Designing a minibinder against lumazine synthase

The target is 6,7-dimethyl-8-ribityllumazine synthase from Pseudomonadota, with this sequence: MKHSETKGADYNGNNAKIAIVSARFNGEIVNNMRIAAHQTLLENGVNEADIMDVPVPGAFELPLVCKALAESKKYNAVIALGCVIRGDTPHFDYVCSASAQGIQQASLESNIPIAFGVLTTNTIEQALERSSTSNIELNKGRDTALCVLEMINVLKSI

The starting design is a 64-residue minibinder: MKLTKKEKKKLETYGLAIKIYERELEKYNTPEYKRYPGFGSKEHYKKQYKKSLREYKKLLKKAQ

Predicted starting complex, target first:
């Protein structure tokens, strides 16, 4: 917590409306991140009623739903959560590239922050280390929540 | 020799990973519906499972 707070960073979540889009694939890992993201948003002043959860099948489906939510203008930011673990085919590379590029494009086109919370790892162990339930500071879900809160406030200040 | 803080964390992580690998490998015994196109093969998961199990056991021995 305290190490993520830097002078000048504003994580104030009051009045923020946040959508969280979560892939069901590798669901134990993704759910660890979703819970941490929720907890982090609540701790920074976001109301539970203002958090919208939208499940999708996998990381490949994240860009389309994130784009739709961002373009709806109902939300101040979107958090995209997924987990892609390298298998024995090139499928990993295609899913990682499509999700990363599509999410960035959706954010730039909508002017809405969309945090990229897609773990792309070679092993389940690596993904567990970055989605820790015992140390939330090691949880990527927490990092994405802090990222969107800071970005909301950065955009307000410009 | 006792485990370092990093080794204790790895022991915990391997323990969790082993449980997930075992559940994923059991899915290959169920109807095709639970399998995804382009998902890693059963043999790929078995390889990773065996590696994690070896590392887990190695850390358990060191902790004794």
């Amino acid at each position: 917590m305290k190490h993520s707070e830097t002078k000048g960073a504003d994580y104030n979540g009051n009045n923020a409306k946040i959508a969280i889009v979560s892939a069901r694939f590798n669901g134990e890992i993704v759910n660890n991140m979703r819970i941490a993201a929720h907890q982090t948003l609540l701790e920074n002043g976001v109301n539970e009623a203002d958090i919208m959860d939208v499940p999708v099948p996998g990381a490949f489906e994240l860009p389309l739903v994130c784009k739709a939510l961002a373009e709806s203008k109902k939300y101040n930011a979107v958090i995209a959560l997924g987990c892609v673990i390298r298998g024995d085919t090139p499928h990993f590379d295609y899913v990682c590239s499509a999700s990363a590029q599509g999410i960035q494009q959706a954010s730039l086109e909508s002017n809405i922050p969309i945090a990229f919370g897609v773990l792309t790892t070679n092993t389940i162990e690596q993904a567990l280390e970055r989605s820790s339930t015992s140390n939330i500071e090691l949880n990527k879900g927490r990092d994405t929540a802090l990222c969107v809160l800071e970005m909301i406030n950065v955009l307000k200040s410009i | 020799m006792k485990l370092t803080k990093k080794e204790k964390k790895k022991l915990e992580t391997y323990g969790l990973a082993i449980k997930i690998y075992e559940r994923e490998l059991e899915k290959y015994n169920t109807p095709e519906y639970k399998r995804y196109p382009g998902f890693g093969s059963k043999e790929h998961y078995k390889k990773q499972y065996k590696k994690s199990l070896r590392e887990y056991k190695k850390l358990l021995k060191k902790a004794q």

Every structure and every effect on binding described here comes from computation, and none has been measured.

What does A17L, in the binder's first helix, do to the starting design? It is predicted to be strongly deleterious. The binder's Ala17 rests against Glu125 on a target helix, and with leucine there the binder can no longer be placed reliably on the target. The likely reason is that the helices approach closely enough to admit a methyl group but little more. The starting design remains the running best.

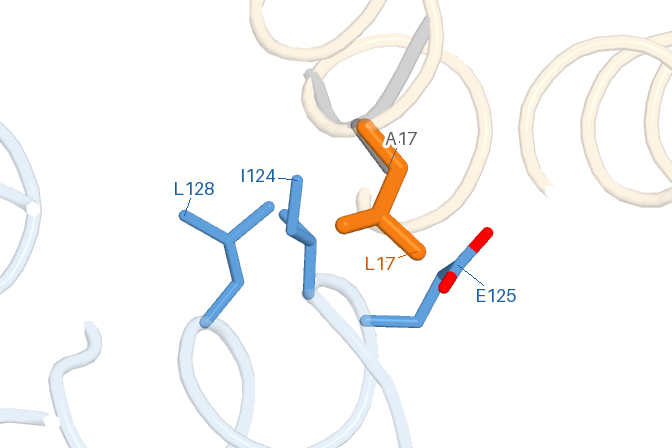
A17L laid onto the earlier design's pose, with the old side chain in gray, the new one in orange and the target's Ile124, Glu125 and Leu128 in blue. Throughout, dashed lines are the polar contacts of just the one model drawn; the text follows the consensus of the predictions, so the two can differ.

How about I20T in the first helix, together with F39M in the binder's loop? The pair comes out behind in the prediction. Ile20 lies across the target's Glu28, Ile124 and Leu128, whereas the smaller, more polar threonine reaches only Ile124. Methionine keeps the contact that Phe39 makes with the target's Phe25. Lost packing at position 20 is the more visible explanation, though the two mutations are not tested separately.

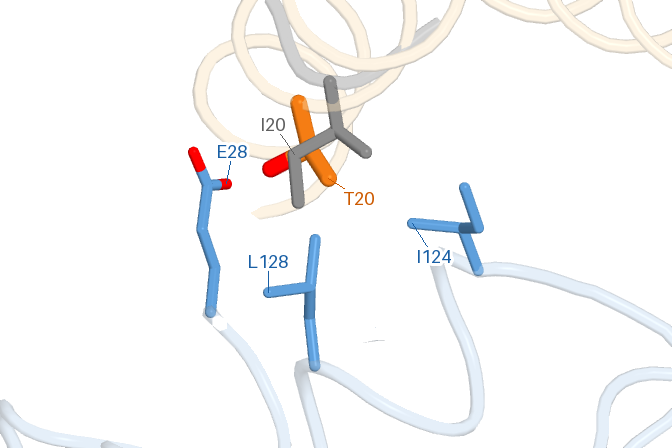
I20T beside the target's Glu28, Ile124 and Leu128.

What happens with Y21A, one position along the first helix? Predicted affinity falls sharply. Tyr21 does two jobs, packing against the target's Ile124 and Glu125 and hydrogen bonding to Glu125. Alanine has neither the ring nor the hydroxyl, and the variant yields no dependable binding arrangement. This suggests that the tyrosine is an anchor.

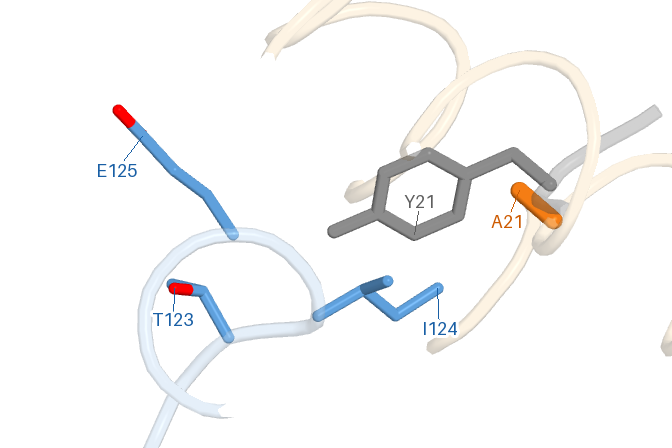
Y21A with the target's Thr123, Ile124 and Glu125.

How does T13F, earlier in the same helix, fare? It ranks far lower than the running best. Thr13 sits against the target's Glu125, but the phenylalanine variant is modelled too uncertainly for its contacts to be read. A large, rigid ring may simply not fit between the two helices.

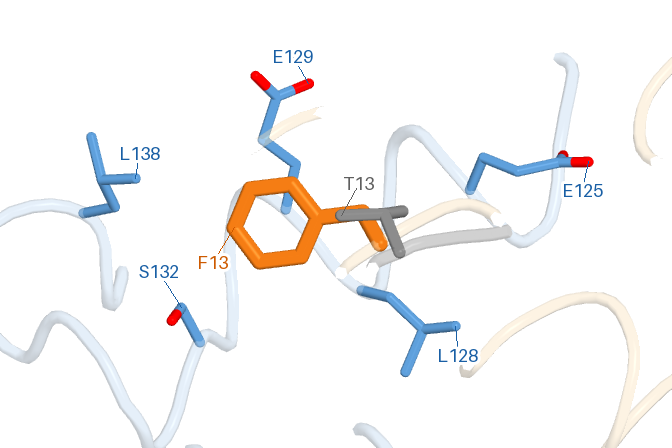
T13F among the target's Glu125, Leu128, Glu129, Ser132 and Leu138.

What if R23T in the first helix is combined with Y36R in the loop? This step is predicted to be neutral and is not kept. Threonine gives up the salt bridge between Arg23 and the target's Glu28. Arg36 loses the tyrosine's contact with the target's Phe25 and only grazes its Pro57. Neither original interaction seems essential, although opposing effects could be hidden within the pair.

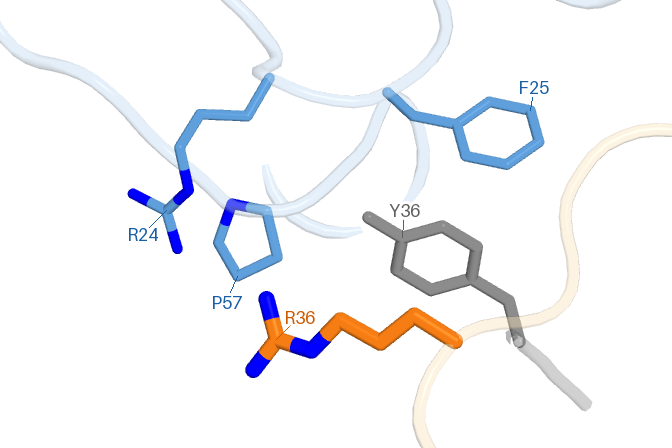
Y36R near the target's Arg24, Phe25 and Pro57.

Where do F39D in the loop and S52Q in the second helix leave the design? It becomes a poorer predicted binder. Asp39 still touches the target's Phe25, but a carboxylate is a less natural partner for that ring than another ring is. Gln52 leans on the target's Glu125 without the hydrogen bond that serine makes, and the binder's Tyr21 also stops packing against Glu125. Either mutation could account for the decline.

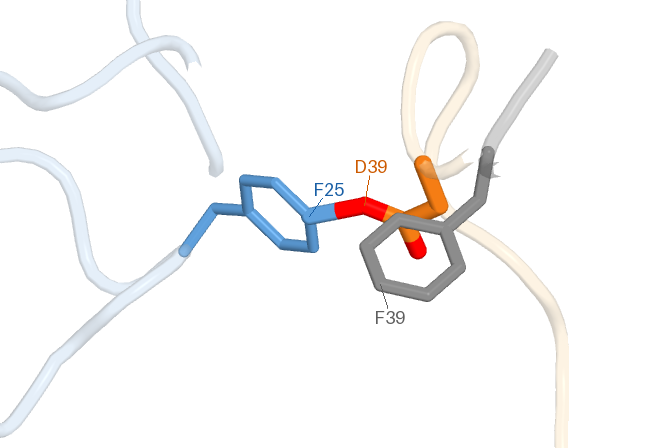
F39D next to the target's Phe25.

And S52T on its own? Predicted affinity is essentially unchanged, so the starting design is still the running best. Threonine retains a hydroxyl, preserves the hydrogen bond to the target's Glu125 and adds some packing against that residue. The extra methyl group appears to be tolerated without offering an advantage.

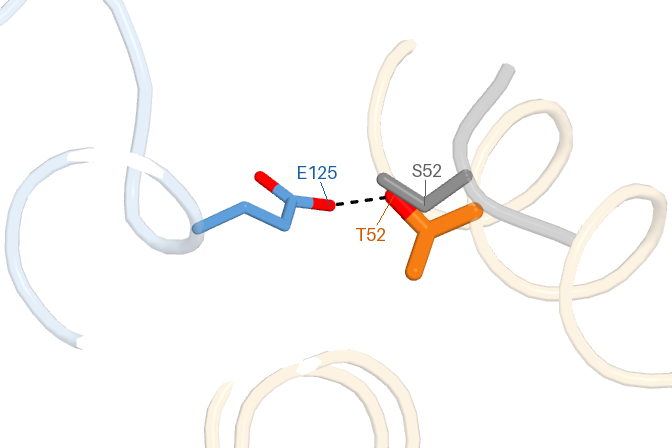
S52T beside the target's Glu125.

What does T13I do in the first helix? It is predicted to be beneficial, and this variant becomes the running best. Where threonine touches only the target's Glu125, isoleucine also reaches Leu128 and Glu129. Glutamate is charged at its tip, but its carbon stem can join a neighboring leucine in forming a nonpolar surface. Isoleucine plausibly covers that surface while avoiding the bulk that phenylalanine brings to the same position.

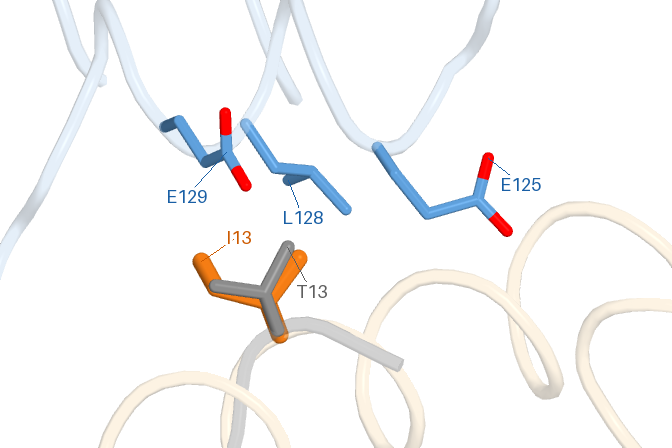
T13I with the target's Glu125, Leu128 and Glu129.

With Ile13 in place, what comes of K9F in the first helix and G40P in the loop? The pair comes out ahead in the prediction, and both mutations are carried forward. Lys9, which hydrogen bonds to the target's Ser132 and Ser134 in the starting design, by now only brushes Asn135 and Leu138. Phenylalanine settles against the target's Glu129, Ser132, Asn135 and Leu138. Meanwhile, Gly40's faint contact with the target's Gly87 and Asp88 gives way to proline packing against Gly87. Broader coverage and a stiffer loop may both help, but this step cannot divide the credit.

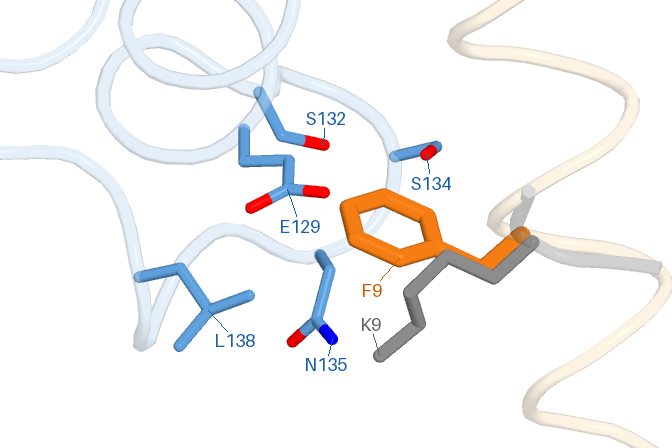
K9F among the target's Glu129, Ser132, Ser134, Asn135 and Leu138.

What is the effect of R23E, a charge reversal in the first helix? The variant ranks about level with the running best and is not adopted. The salt bridge to the target's Glu28 is replaced by two negative charges close together, which would ordinarily be unfavorable. The contacts do not explain the lack of a penalty, though exposure to water could soften both attraction and repulsion.

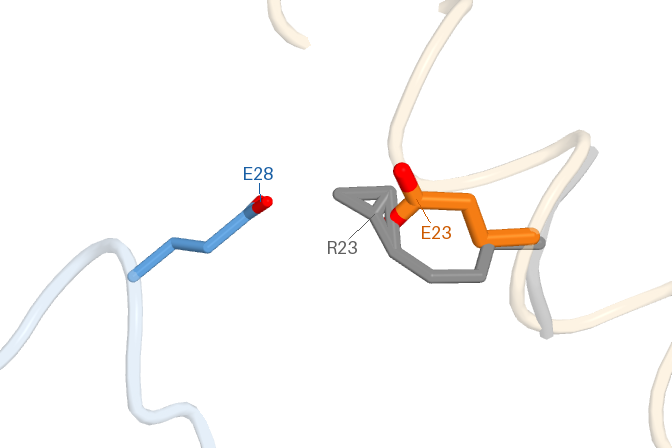
R23E beside the target's Glu28.

How do F9I in the first helix and F39Y in the loop perform together? They make a much poorer predicted binder. Isoleucine gives up the target patch covered by Phe9, keeping just a glancing contact with Asn135. Tyr39 still lies against the target's Phe25. The contacts point to position 9, where isoleucine seems to lack the ring's reach, but a cost from the new hydroxyl at position 39 cannot be excluded.

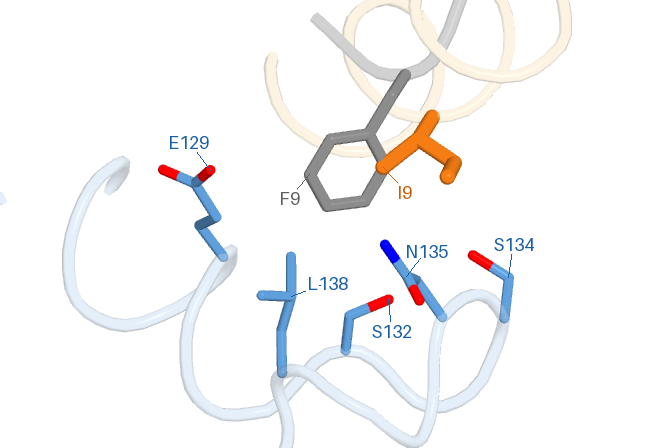
F9I with the target's Glu129, Ser132, Ser134, Asn135 and Leu138.

What about F9N with Y21F, both in the first helix? Predicted affinity falls steeply. The small, polar Asn9 makes no lasting contact in place of the ring's broad packing. Phe21 stays against the target's Ile124 but loses both the hydrogen bond and the packing with Glu125. Two parts of the interface are disturbed at once, so the worth of the tyrosine hydroxyl alone remains unknown.

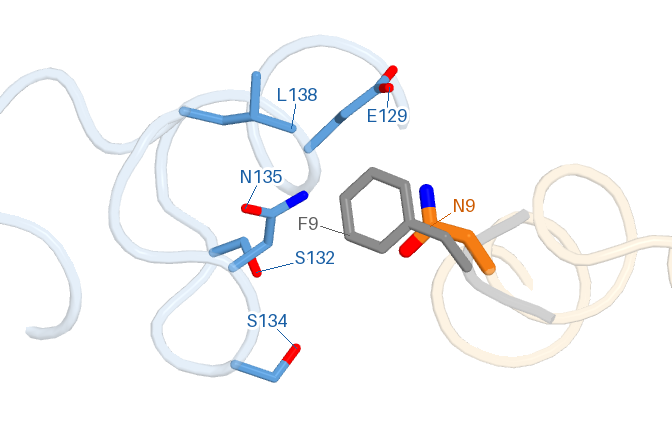
F9N with the target's Glu129, Ser132, Ser134, Asn135 and Leu138.

How does R23K compare with the running best? It is predicted to be neutral, and arginine stays. Lysine keeps the positive charge and the salt bridge to the target's Glu28. Since preserving and reversing the charge give much the same result, this bridge probably adds little to predicted binding.

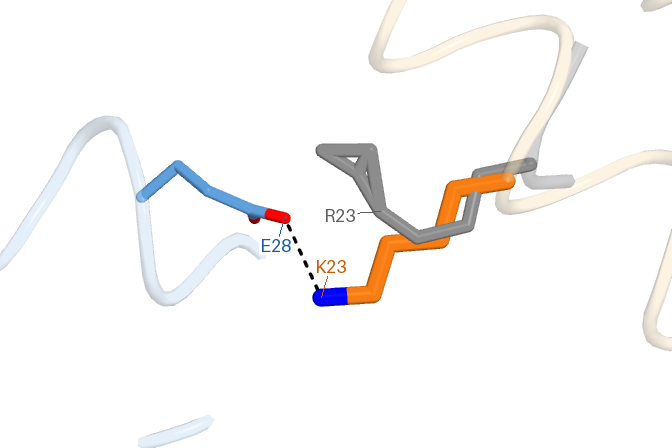
R23K beside the target's Glu28.

What follows from I13K in the first helix and P40R in the loop? The design comes out far behind in the prediction. Lys13 still touches the target's Glu125 and forms a salt bridge with Glu129, but loses Leu128. Arg40 keeps the contact with the target's Gly87, adds Ile85 and hydrogen bonds to the backbone of Arg86. The binder's Phe39 even gains a backbone hydrogen bond with the target's Asp88 and packing against His91. These gains do not explain the result. Perhaps they cannot repay the loss of isoleucine's nonpolar fit and proline's rigidity, or the cost of drawing charged groups out of water.

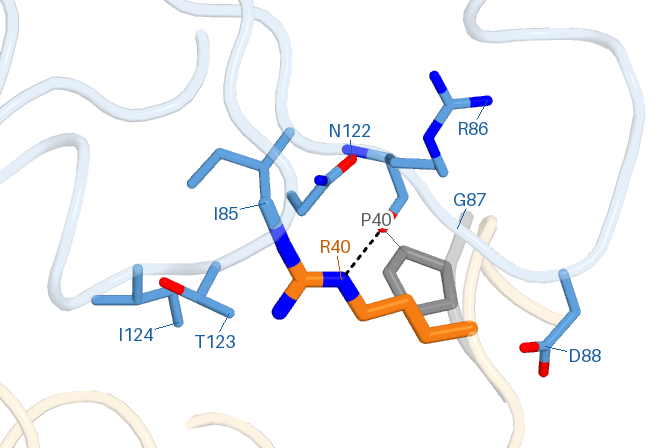
P40R near the target's Ile85, Arg86, Gly87 and Asp88, with Asn122 to Ile124 also drawn.

What does A17L do when paired with S41M in the loop? The combination ranks far lower, and no trustworthy placement of the binder emerges. In the running best, Ala17 meets the target's Glu125, while Ser41 hydrogen bonds to the target's Asp88 through both backbone and side chain. Methionine has no hydroxyl to offer, but A17L was already strongly deleterious in the earlier prediction, so little can be concluded about S41M.

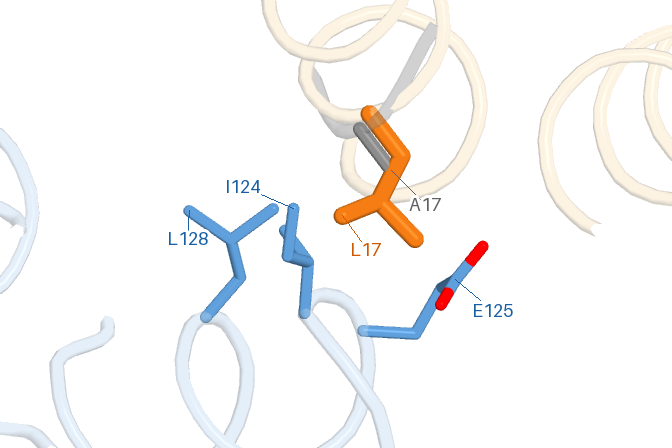
A17L laid onto the earlier design's pose, beside the target's Ile124, Glu125 and Leu128.

And A17K, with P37T in the loop? This is predicted to be highly deleterious. Beforehand, Ala17 is tucked against the target's Glu125 and Pro37 lightly touches its His91. Afterward, the complex is too uncertain to interpret. Lysine might seem a good partner for glutamate, yet every variant with a larger residue at position 17 ranks far lower. Crowding is a reasonable inference, though losing the proline may contribute here.

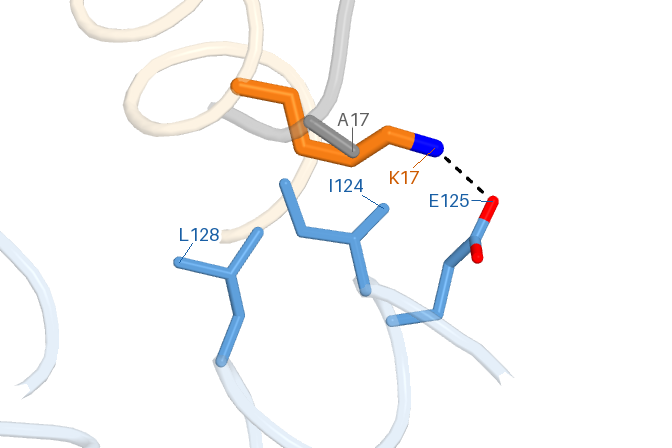
A17K with the target's Ile124, Glu125 and Leu128.

How does the first helix respond to I20H and R23H? Predicted affinity falls. His20 keeps the target's Ile124 but lets go of Glu28 and Leu128, just as threonine did, and His23 loses the salt bridge to Glu28 without finding another stable partner. Given how tolerant position 23 is in other steps, the loss of Ile20 is the likelier cause.

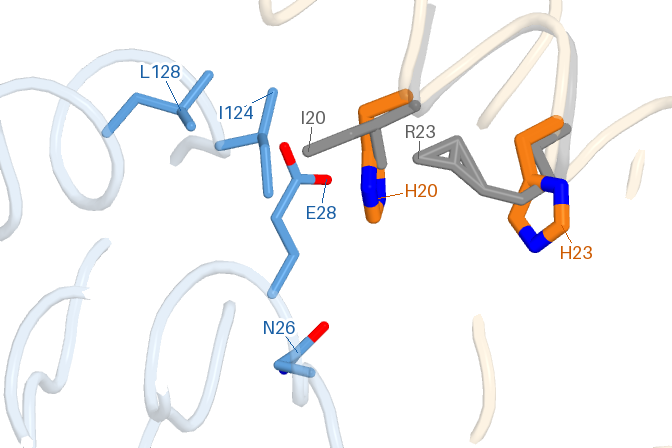
I20H and R23H near the target's Asn26, Glu28, Ile124 and Leu128.

What results from Y36P in the loop and H44Q in the second helix? The variant is a better predicted binder and becomes the running best. Going into this step, Tyr36 no longer holds a consistent target contact, and His44 only skims the target's Arg86 and Asp88. Pro36 now packs against the target's Phe25, and Gln44 hydrogen bonds to the backbone of Arg86, although the binder's Ser41 loses its backbone hydrogen bond to Asp88. Proline often sits well against aromatic rings, and glutamine's flexible amide suits an exposed backbone, so either or both may be responsible.

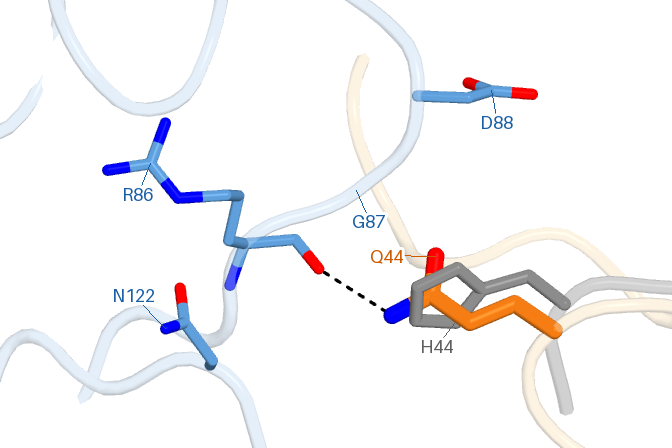
H44Q with the target's Arg86, Gly87, Asp88 and Asn122.

The best design overall carries K9F, T13I, Y36P, G40P and H44Q. It ranks far higher than the start, and its interface is predicted with confidence. Its sequence is: MKLTKKEKFKLEIYGLAIKIYERELEKYNTPEYKRPPGFPSKEQYKKQYKKSLREYKKLLKKAQ

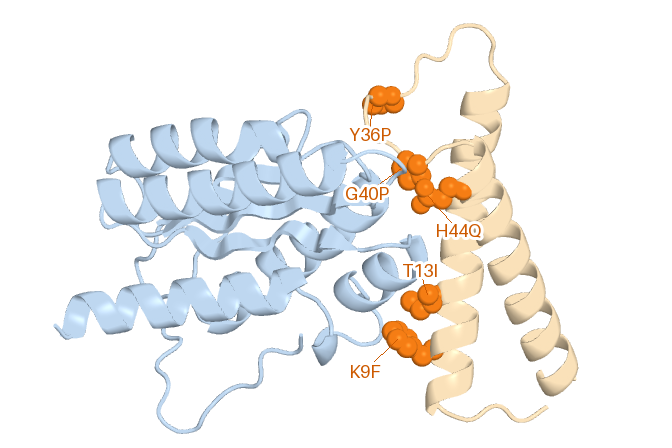
The whole final complex, with the target in pale blue, the binder in pale orange and the side chains that differ from the start as orange spheres.

What, then, does this target want from a binder? The predictions favor a closely fitted, largely nonpolar helix face against the target's Ile124, Glu125, Leu128 and Glu129. Single mutations give the clearest evidence: binder position 13 prefers a medium-sized hydrophobe such as isoleucine, position 17 a small alanine, and position 21 a tyrosine that can both pack and hydrogen bond. Paired mutations suggest keeping isoleucine at position 20 and an aromatic ring at position 9, where it reaches the target's Asn135 and Leu138. At position 52, either serine or threonine supplies a hydroxyl for the target's Glu125.

Against the target's loops, the favored design sets Pro36 and Phe39 on the target's Phe25, and Pro40 on its Ile85 and Gly87. The binder's Gln44 and Gln48 hydrogen bond to the target backbone at Arg86 and Asn122, respectively. None of these binder residues is tested alone, so they are best read as a favorable combination.

The predictions argue against larger side chains at position 17, a bulky ring at 13 and removal of the ring at 21. Less directly, they disfavor nonaromatic replacements for Phe9, polar residues at 20 and charges at 13, 39 or 40. They give little reward for tuning the charge at position 23. On this surface, the predictions favor side chains that fit the available space over ones that merely offer a salt bridge.